The target is a nuclear transport factor 2 family protein from Actinomycetes.

Target sequence: MFRMTQYPAPADVAVRFIKAWGSQDMDAVAGLLAEDVTFESPRMKVHGAESTLATLGEFSQVVTGIDVLAVLGDDRQAMIMYDMATGPFGTLRVVDHLIVENGKIKADSIVFDTYELRKAQEG

Starting minibinder sequence: SVAQIYGAMEFAPANEEGPGPPSLKSLYNVLKKILKYAGYSDKEVEEIWNRVKDEKSEEAFLKRLKEVLKEAEKERNQ

Here is the predicted structure of the unmutated complex.
Amino acid sequence: MFRMTQYPAPADVAVRFIKAWGSQDMDAVAGLLAEDVTFESPRMKVHGAESTLATLGEFSQVVTGIDVLAVLGDDRQAMIMYDMATGPFGTLRVVDHLIVENGKIKADSIVFDTYELRKAQEG
Amino acid sequence: SVAQIYGAMEFAPANEEGPGPPSLKSLYNVLKKILKYAGYSDKEVEEIWNRVKDEKSEEAFLKRLKEVLKEAEKERNQ
């Protein structure tokens, strides 16, 4: 039998991360990020824990509610799907793909339907 | 609040699809939507826009926007 690690499973890290972020608990978010984390959104890439934390902190201010729909993962990664309520942009259905090493997020890439944001940009 | 308006303005351009950086038109449209949602009048939207529209980069635009929003909130509370 393979020896169990002391770190939470990547799926558990994903749930902790999204719930902490959605409630603007940035101290908890900081505890889950690797020092060399990368964050990627549809247009943006950020490297390093300090820059990623600053970006996620600003993004969290748009959130008025989180409803986790599903989480799946293995020993190295997780996918978490959730509905993210915003004020001006309604509810967005988002998936984060997380790479997790030693209980820390090494990479976070997000995907969602950008229609409402593109519509806002067009006026 | 200023934090919520600024956060939404950071969020929307970072998550748009399409080629290249956001245009001035798209920044205006998004800012107007956010400010109208937050209860700003059309006149207030235009005043805020005029104080940020001439910045030379997205970074400078967002930094200036944060300052302008704080000033606008103080004026509305007086």

All structures and changes in binding described here come from computation, not experiment.

For the A8K+E17Y mutant, we would expect binding to be far weaker than the starting design's. In the binder, Ala8 of helix 1 rests against the target's Val62, while Glu17 in the following loop has no lasting partner. The mutant cannot be placed reliably on the target. A long, charged lysine may fit poorly against the nonpolar valine, although its effect cannot be separated from the tyrosine's. The starting design remains the running best.

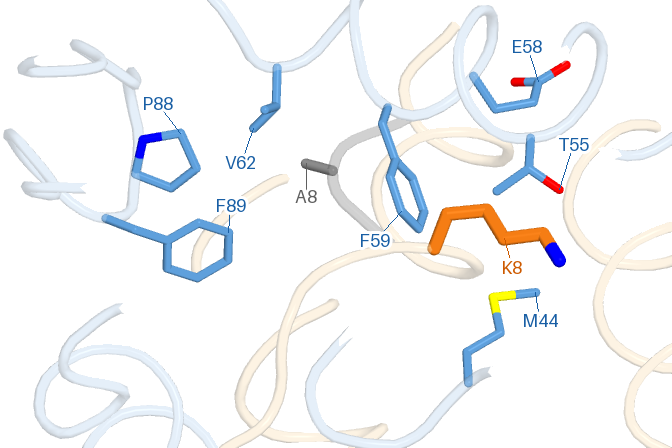
A8K is overlaid on the earlier design's pose, with the old side chain gray, the new one orange and target residues, including Phe59, Val62 and Phe89, blue. Dashes in these pictures mark polar contacts in a single prediction; some don't hold up in repeat predictions, and the text doesn't count them.

Modeled next is Q4M+E10I+F11D+A14V, which appears to impair binding severely. All four replacements lie in helix 1. The binder's Gln4, Glu10 and Ala14 make limited contacts, but its Phe11 sits among the target's Phe59, Val62, Met84, Phe89, Leu92, Phe112 and Leu117. No convincing complex emerges for the mutant, which is dropped. The likeliest cause is the cost of burying a charged aspartate in that hydrophobic pocket.

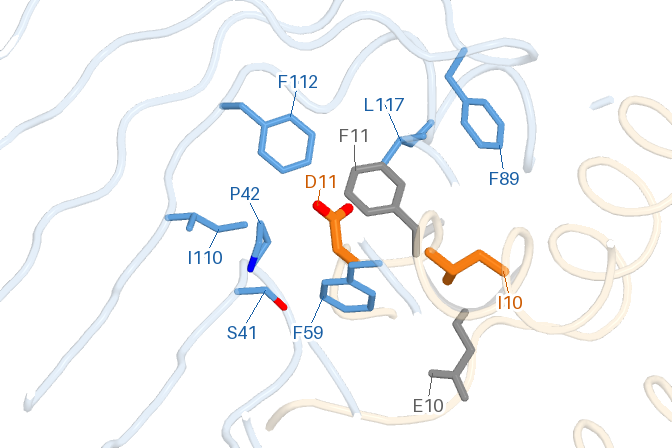
F11D and E10I are superimposed on the earlier pose, near the target's Phe59, Phe89 and Phe112.

With P13I+E17P in place, the binder is predicted to bind the target better. Its Pro13 only grazes the target's Arg43, whereas Ile13 forms a backbone hydrogen bond with it, as does binder Gly20. In the loop, Pro17 settles against the target's Thr114 and Arg118, where glutamate had no stable contact. Proline may help by stiffening the loop and offering a nonpolar ring, but either replacement could be responsible. Both enter the running best.

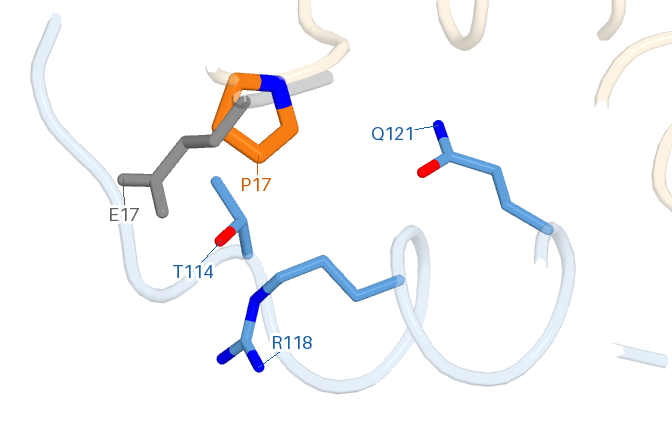
E17P is shown with the target's Thr114, Arg118 and Gln121.

A3G+F11Q+N15T+G18A probably impairs binding greatly, according to the prediction. Beforehand, binder Ala3 meets target Gln61, binder Asn15 meets target Phe112, and the loop's Gly18 brushes target Arg43. Afterward, the binding position is uncertain. The binder's Phe11 is again the main suspect, since even an uncharged polar side chain is a poor match for its oily surroundings. None of the replacements is kept.

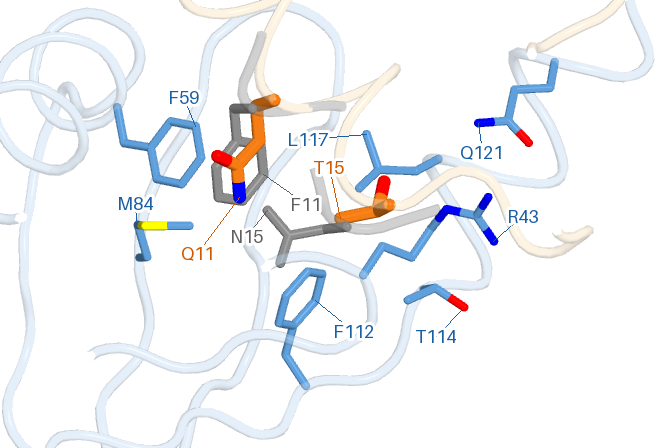
N15T and F11Q appear among the target's Phe59, Met84, Phe112 and Leu117.

For Q4M+K25Q+E58D+K66T, we would expect binding on par with the running best's. Binder positions 4 and 25 stay at the fringe of the interface, and position 66 has no consistent partner. Shortening the binder's Glu58, in helix 4, reduces its salt bridge with the target's Arg43 to a glancing contact, which suggests that this charge pair is dispensable here. The running best is unchanged.

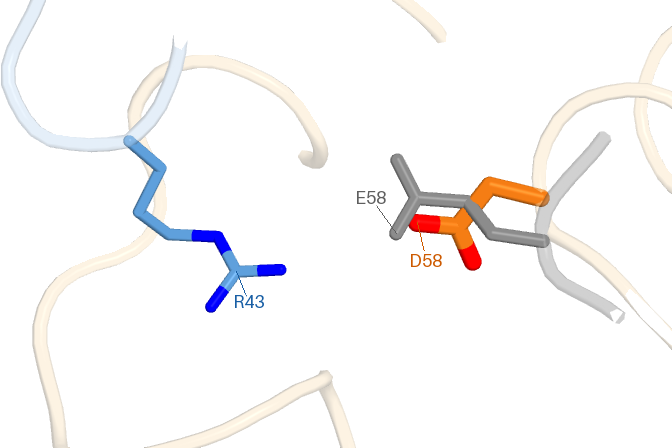
The binder's E58D replacement is drawn beside the target's Arg43.

When E10R+F11E+K25N+Y37L is modeled, it appears to weaken binding drastically. The binder gives up Glu10 beside the like-charged target Glu58, the peripheral Lys25, and Tyr37, whose ring lies on the target's Gly87 and Pro88. It also trades Phe11 for an acid, and no dependable arrangement of the two chains is found. The mutant is discarded. Although never tested alone, a polar residue at binder position 11 has now accompanied three large losses.

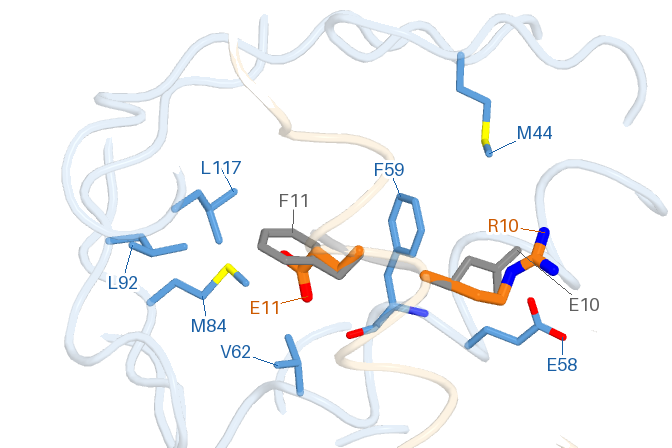
F11E and E10R are laid onto the earlier pose, with the target's Glu58, Phe59, Met84 and Leu92.

Carrying G20W+S26L, the binder is predicted to bind worse. Its loop residue Gly20 has a backbone hydrogen bond to the target's Arg43, which Trp20 merely skims. In helix 2, Leu26 meets target Arg118, whereas serine met target Gln121. The binder's Glu16 and Gly18 take up backbone bonds to the target's Arg43, but its Pro17 loses hold of target Thr114 and Arg118. The added bulk may be displacing the loop, and neither replacement is retained.

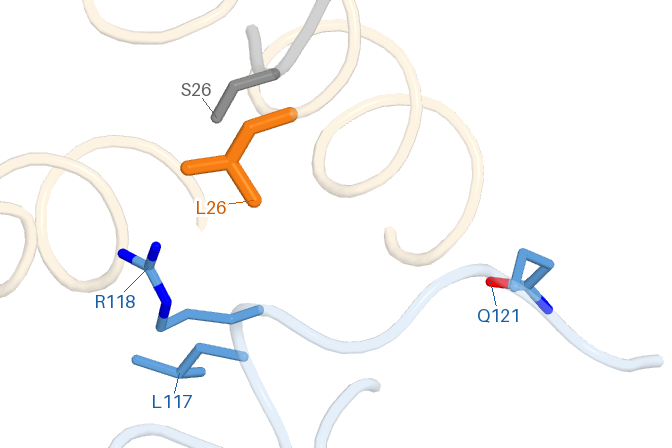
S26L is shown near the target's Leu117, Arg118 and Gln121.

N15V+V30A is expected to impair binding sharply. Binder Val15 keeps the asparagine's contact with target Phe112 and adds target Leu117. In helix 2, however, Val30 spans the target's Phe89, Ala120 and Gln121, while alanine reaches only the glutamine. Lost nonpolar packing is a reasonable explanation, though valine's modest helix propensity at position 15 could also contribute. The running best stands.

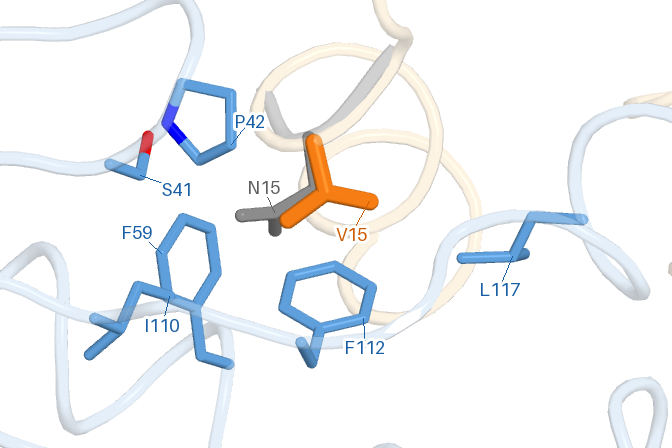
N15V is drawn with the target's Phe59, Ile110, Phe112 and Leu117.

The modeled mutant in this case is I13V+I34M, and it appears to impair binding. Binder position 13 keeps its backbone hydrogen bond to target Arg43, and Met34, like isoleucine, lies against the target's Pro88 and Phe89. Nearby in helix 2, though, the binder's Val30 and Lys33 both lose that phenylalanine. Flexible methionine may seat the helix less well, outweighing new contacts in helix 1. The pair is set aside.

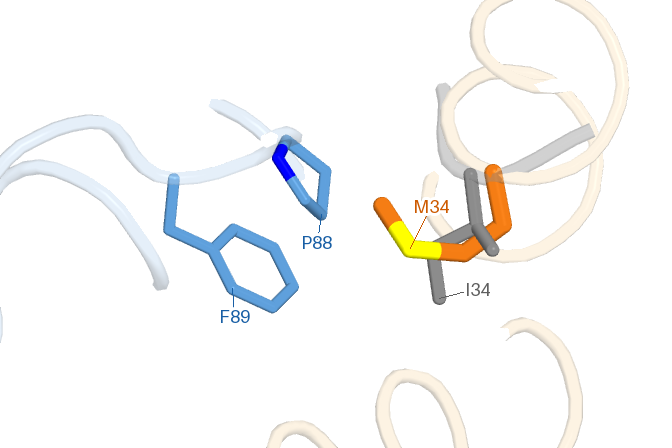
I34M faces the target's Pro88 and Phe89.

With A14Q+V30I in place, predicted binding is about the same. Binder Gln14 touches the target's Met44 and Phe59, just as alanine does. Binder Ile30 keeps target Ala120 and Gln121 but loses Phe89, so losing that contact need not be costly in itself. Both sites seem to tolerate these larger side chains, but the running best does not change.

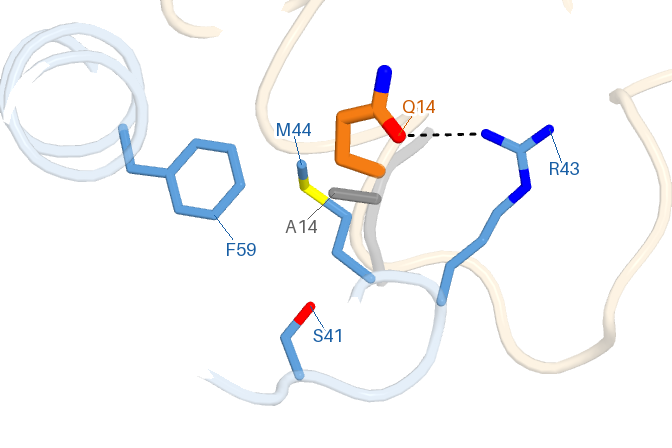
A14Q appears beside the target's Ser41, Arg43, Met44 and Phe59.

E10G+A14M probably makes little difference to computed binding. Glycine at binder position 10 removes an acid from the vicinity of the target's Glu58, but also gives up packing there, and the effects may cancel. Binder Met14 finds the same partners as alanine, the target's Met44 and Phe59. Neither replacement is carried forward.

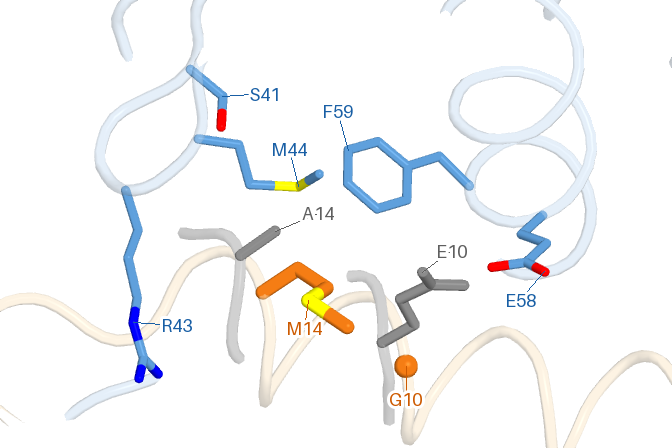
A14M and E10G are shown with the target's Met44, Glu58 and Phe59.

For the Y6H+N15F mutant, we would expect stronger binding than the running best's. Binder Tyr6 hardly reaches the target's Glu58, whereas His6 forms a hydrogen bond with it. Further along helix 1, Asn15 contacts only target Phe112, but Phe15 also reaches the target's Ser41, Pro42, Phe59 and Ile110. The ring seems to fill a largely nonpolar space beside the binder's Phe11. Both changes make chemical sense, and they join the running best together.

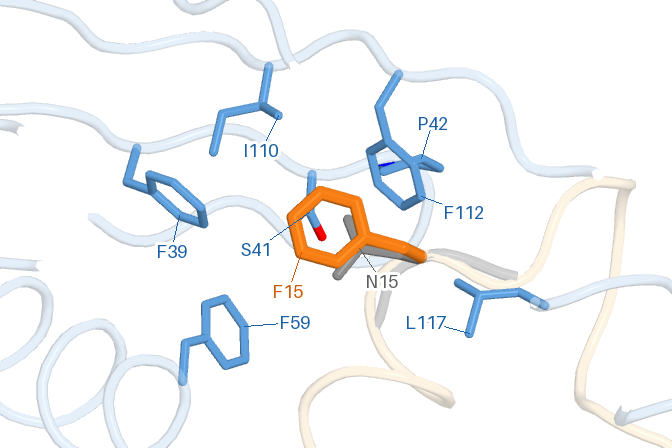
N15F is surrounded by the target's Phe39, Ser41, Pro42, Phe59, Ile110 and Phe112.

Modeling A12Q+A14I suggests a severe loss of binding. Binder Gln12 retains alanine's contact with target Phe89 and adds packing and a hydrogen bond at target Leu117. Binder Ile14 gains target Met44 but loses alanine's backbone hydrogen bond to target Ser41, while the binder's Pro22 and Val30 slip off the target's Arg43 and Phe89, respectively. Helix 1 may be crowded now that it carries Phe15, though the contacts hardly explain so large a drop. The mutant is rejected.

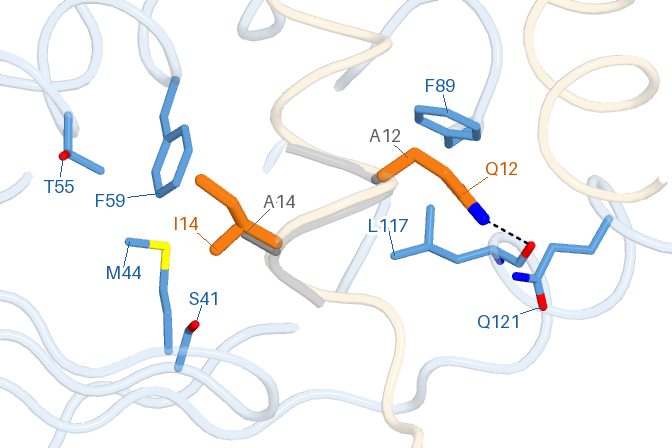
A14I and A12Q are drawn with the target's Ser41, Met44, Phe89 and Leu117.

Given F15L+P17I, the binder is expected to bind less well. Its Leu15 holds the target's Phe59 and Phe112 but no longer reaches Ser41, Pro42 or Ile110. Binder Ile17 moves to target Gln121, leaving the binder's Glu16 to take over target Thr114 and Arg118. An underfilled pocket and a rearranged loop are both plausible causes, so phenylalanine and proline each remain of likely value, and both stay in the running best.

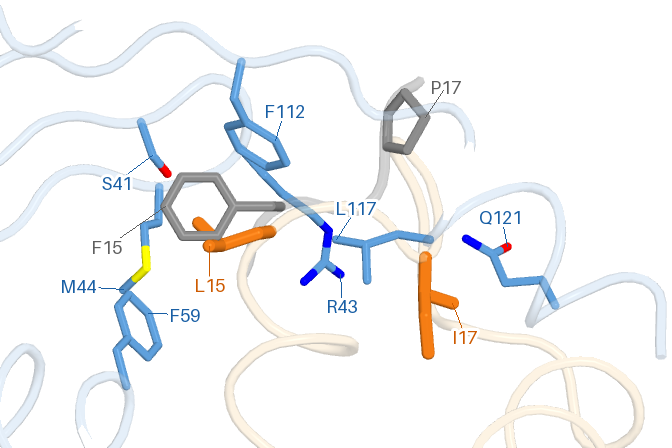
F15L and P17I appear with the target's Ser41, Phe59, Phe112 and Gln121.

A14L+E16Y+I34V+E58D probably impairs binding, by the prediction. Binder Leu14 exchanges alanine's contacts with target Ser41 and Phe59 for one with Met44. The loop's Tyr16 keeps target Gln121 and adds target Arg43, which binder Pro22 releases. The binder's Val34 and Asp58 preserve their predecessors' partners. Position 14 is a suspect, but four simultaneous replacements leave the cause open, and none is kept.

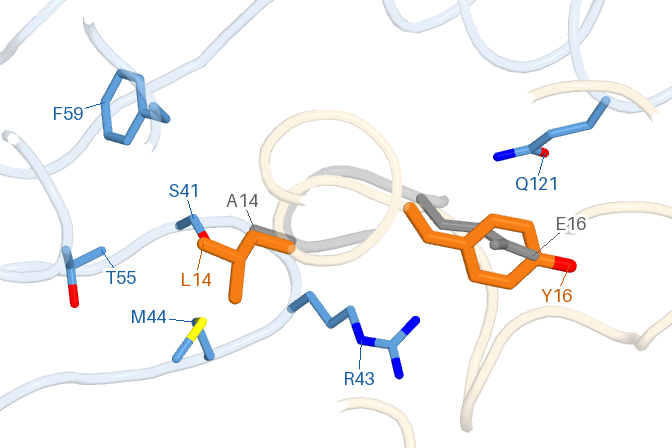
A14L and E16Y are shown near the target's Arg43, Met44, Phe59 and Gln121.

For E10R+P22W+Y37I+E58D, we would expect weaker binding than the running best's. Binder Arg10 turns a like-charge pairing with the target's Glu58 into a salt bridge, yet the binder's His6 and Lys66 lose their bonds to that same acid. Binder Trp22 shifts from target Arg43 to Gln121, binder Ile37 keeps target Pro88 but loses Gly87, and binder Asp58 still pairs with target Arg43. A new salt bridge may thus simply displace existing partners. The running best is retained.

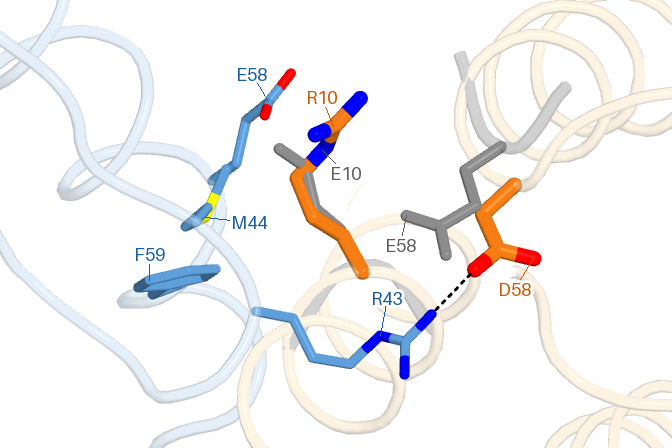
The binder's E10R and E58D replacements are drawn with the target's Arg43, Met44, Glu58 and Phe59.

What is modeled here is A12V+S26T, and it appears to impair binding greatly. Binder Val12 adds the target's Leu117 and Gln121 to alanine's contact with Phe89, and binder Thr26 meets target Gln121 as serine does. Meanwhile, the binder's Phe11 and Val30 lose target Phe89, and its Pro17 loses target Thr114. Both new side chains branch close to the backbone, which could strain their helices or push neighbors out of place. Neither is adopted.

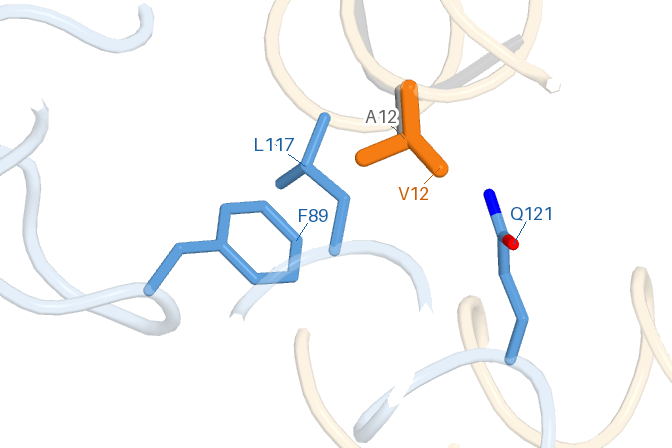
A12V sits among the target's Phe89, Leu117 and Gln121.

With A12Y+E16Y+S26E+K33L in place, the binder is predicted to bind better. Its Tyr12 leaves target Phe89 and forms a hydrogen bond with target Gln121, showing that this position can accept a large residue. Binder Tyr16 moves from that glutamine to target Arg43, while binder Glu26 maintains serine's contact with the glutamine. In helix 2, Leu33 keeps lysine's partners, target Phe89 and Ala120, and adds Pro88, a nonpolar patch that should suit leucine. Binder Pro17 also gains target Leu117 and Gln121. The credit cannot be divided, and all four replacements pass into the running best.

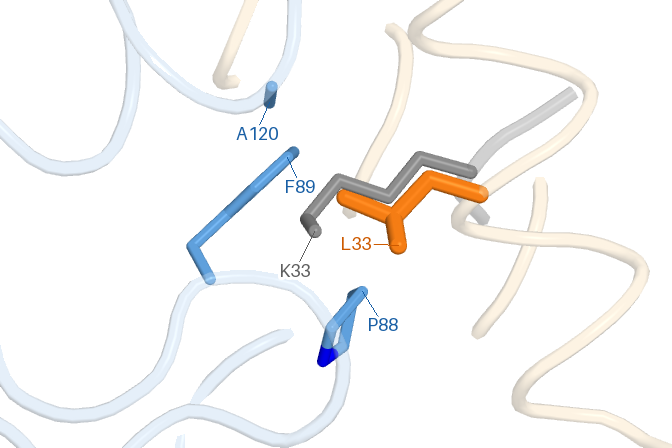
K33L is shown against the target's Pro88, Phe89 and Ala120.

F15Y+I34R is predicted to impair binding severely. The binder's Phe15 is enclosed by the target's Phe39, Ser41, Phe59, Ile110 and Phe112, and its Ile34 covers target Pro88 and Phe89. The mutant has no trustworthy placement on the target. Burying a hydroxyl at the first site or a charge at the second could account for this, and both replacements are discarded.

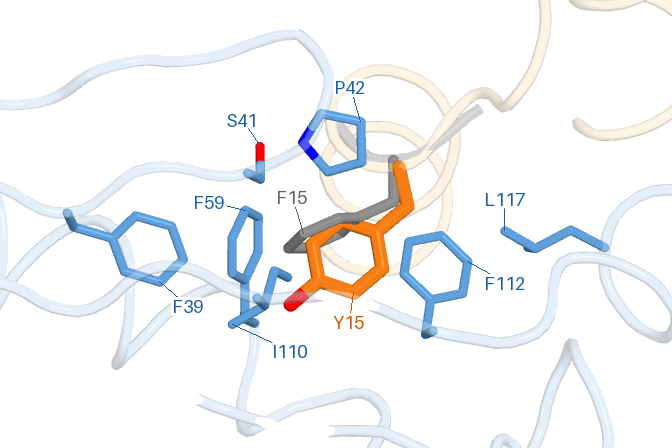
F15Y is drawn with the target's Phe39, Ser41, Phe59, Ile110 and Phe112.

The best design overall carries Y6H+A12Y+P13I+N15F+E16Y+E17P+S26E+K33L. It is predicted to bind far better than the starting design, and its interface is modeled with confidence.

Final sequence: SVAQIHGAMEFYIAFYPGPGPPSLKELYNVLKLILKYAGYSDKEVEEIWNRVKDEKSEEAFLKRLKEVLKEAEKERNQ

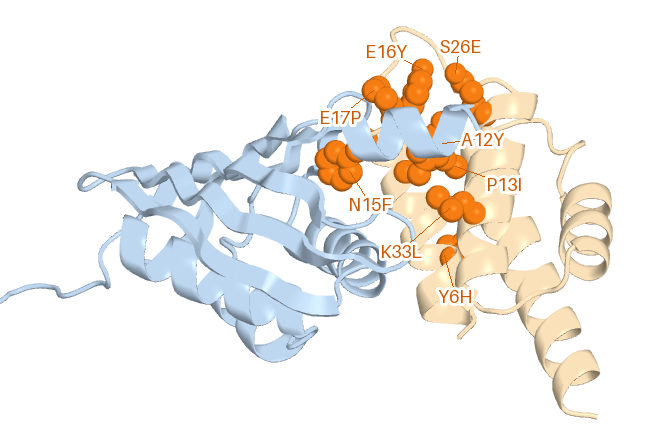
The whole final complex shows the target in pale blue and the binder in pale orange, with side chains that differ from the start as orange spheres.

The predictions favor a binder that presents two phenylalanines, at positions 11 and 15 of helix 1, to the hydrophobic pocket around the target's Phe59 and Phe112. They also favor a nonpolar face on helix 2, where Val30, Leu33, Ile34 and Tyr37 cover the target's Gly87–Phe89 loop and Ala120. Around this core, the preferred binder has Pro17 against the target's last helix, His6 and Tyr12 hydrogen bonding to target Glu58 and Gln121, respectively, and Ile13 and Tyr16 engaging target Arg43. Because the replacements come in groups, each individual preference is an inference.

The predictions disfavor polar or charged residues at binder position 11, leucine or tyrosine in place of Phe15, lysine at 8, alanine at 30, and methionine, valine or arginine in place of Ile34. Alanine is the safest choice at binder position 14, where glutamine and methionine are tolerated alongside Asn15, but isoleucine and leucine accompany losses alongside Phe15. At position 12, tyrosine accompanies a gain and valine and glutamine accompany large losses, so size alone is a poor guide. Overall, predicted binding seems to depend more on well-fitted nonpolar side chains than on salt bridges at the rim.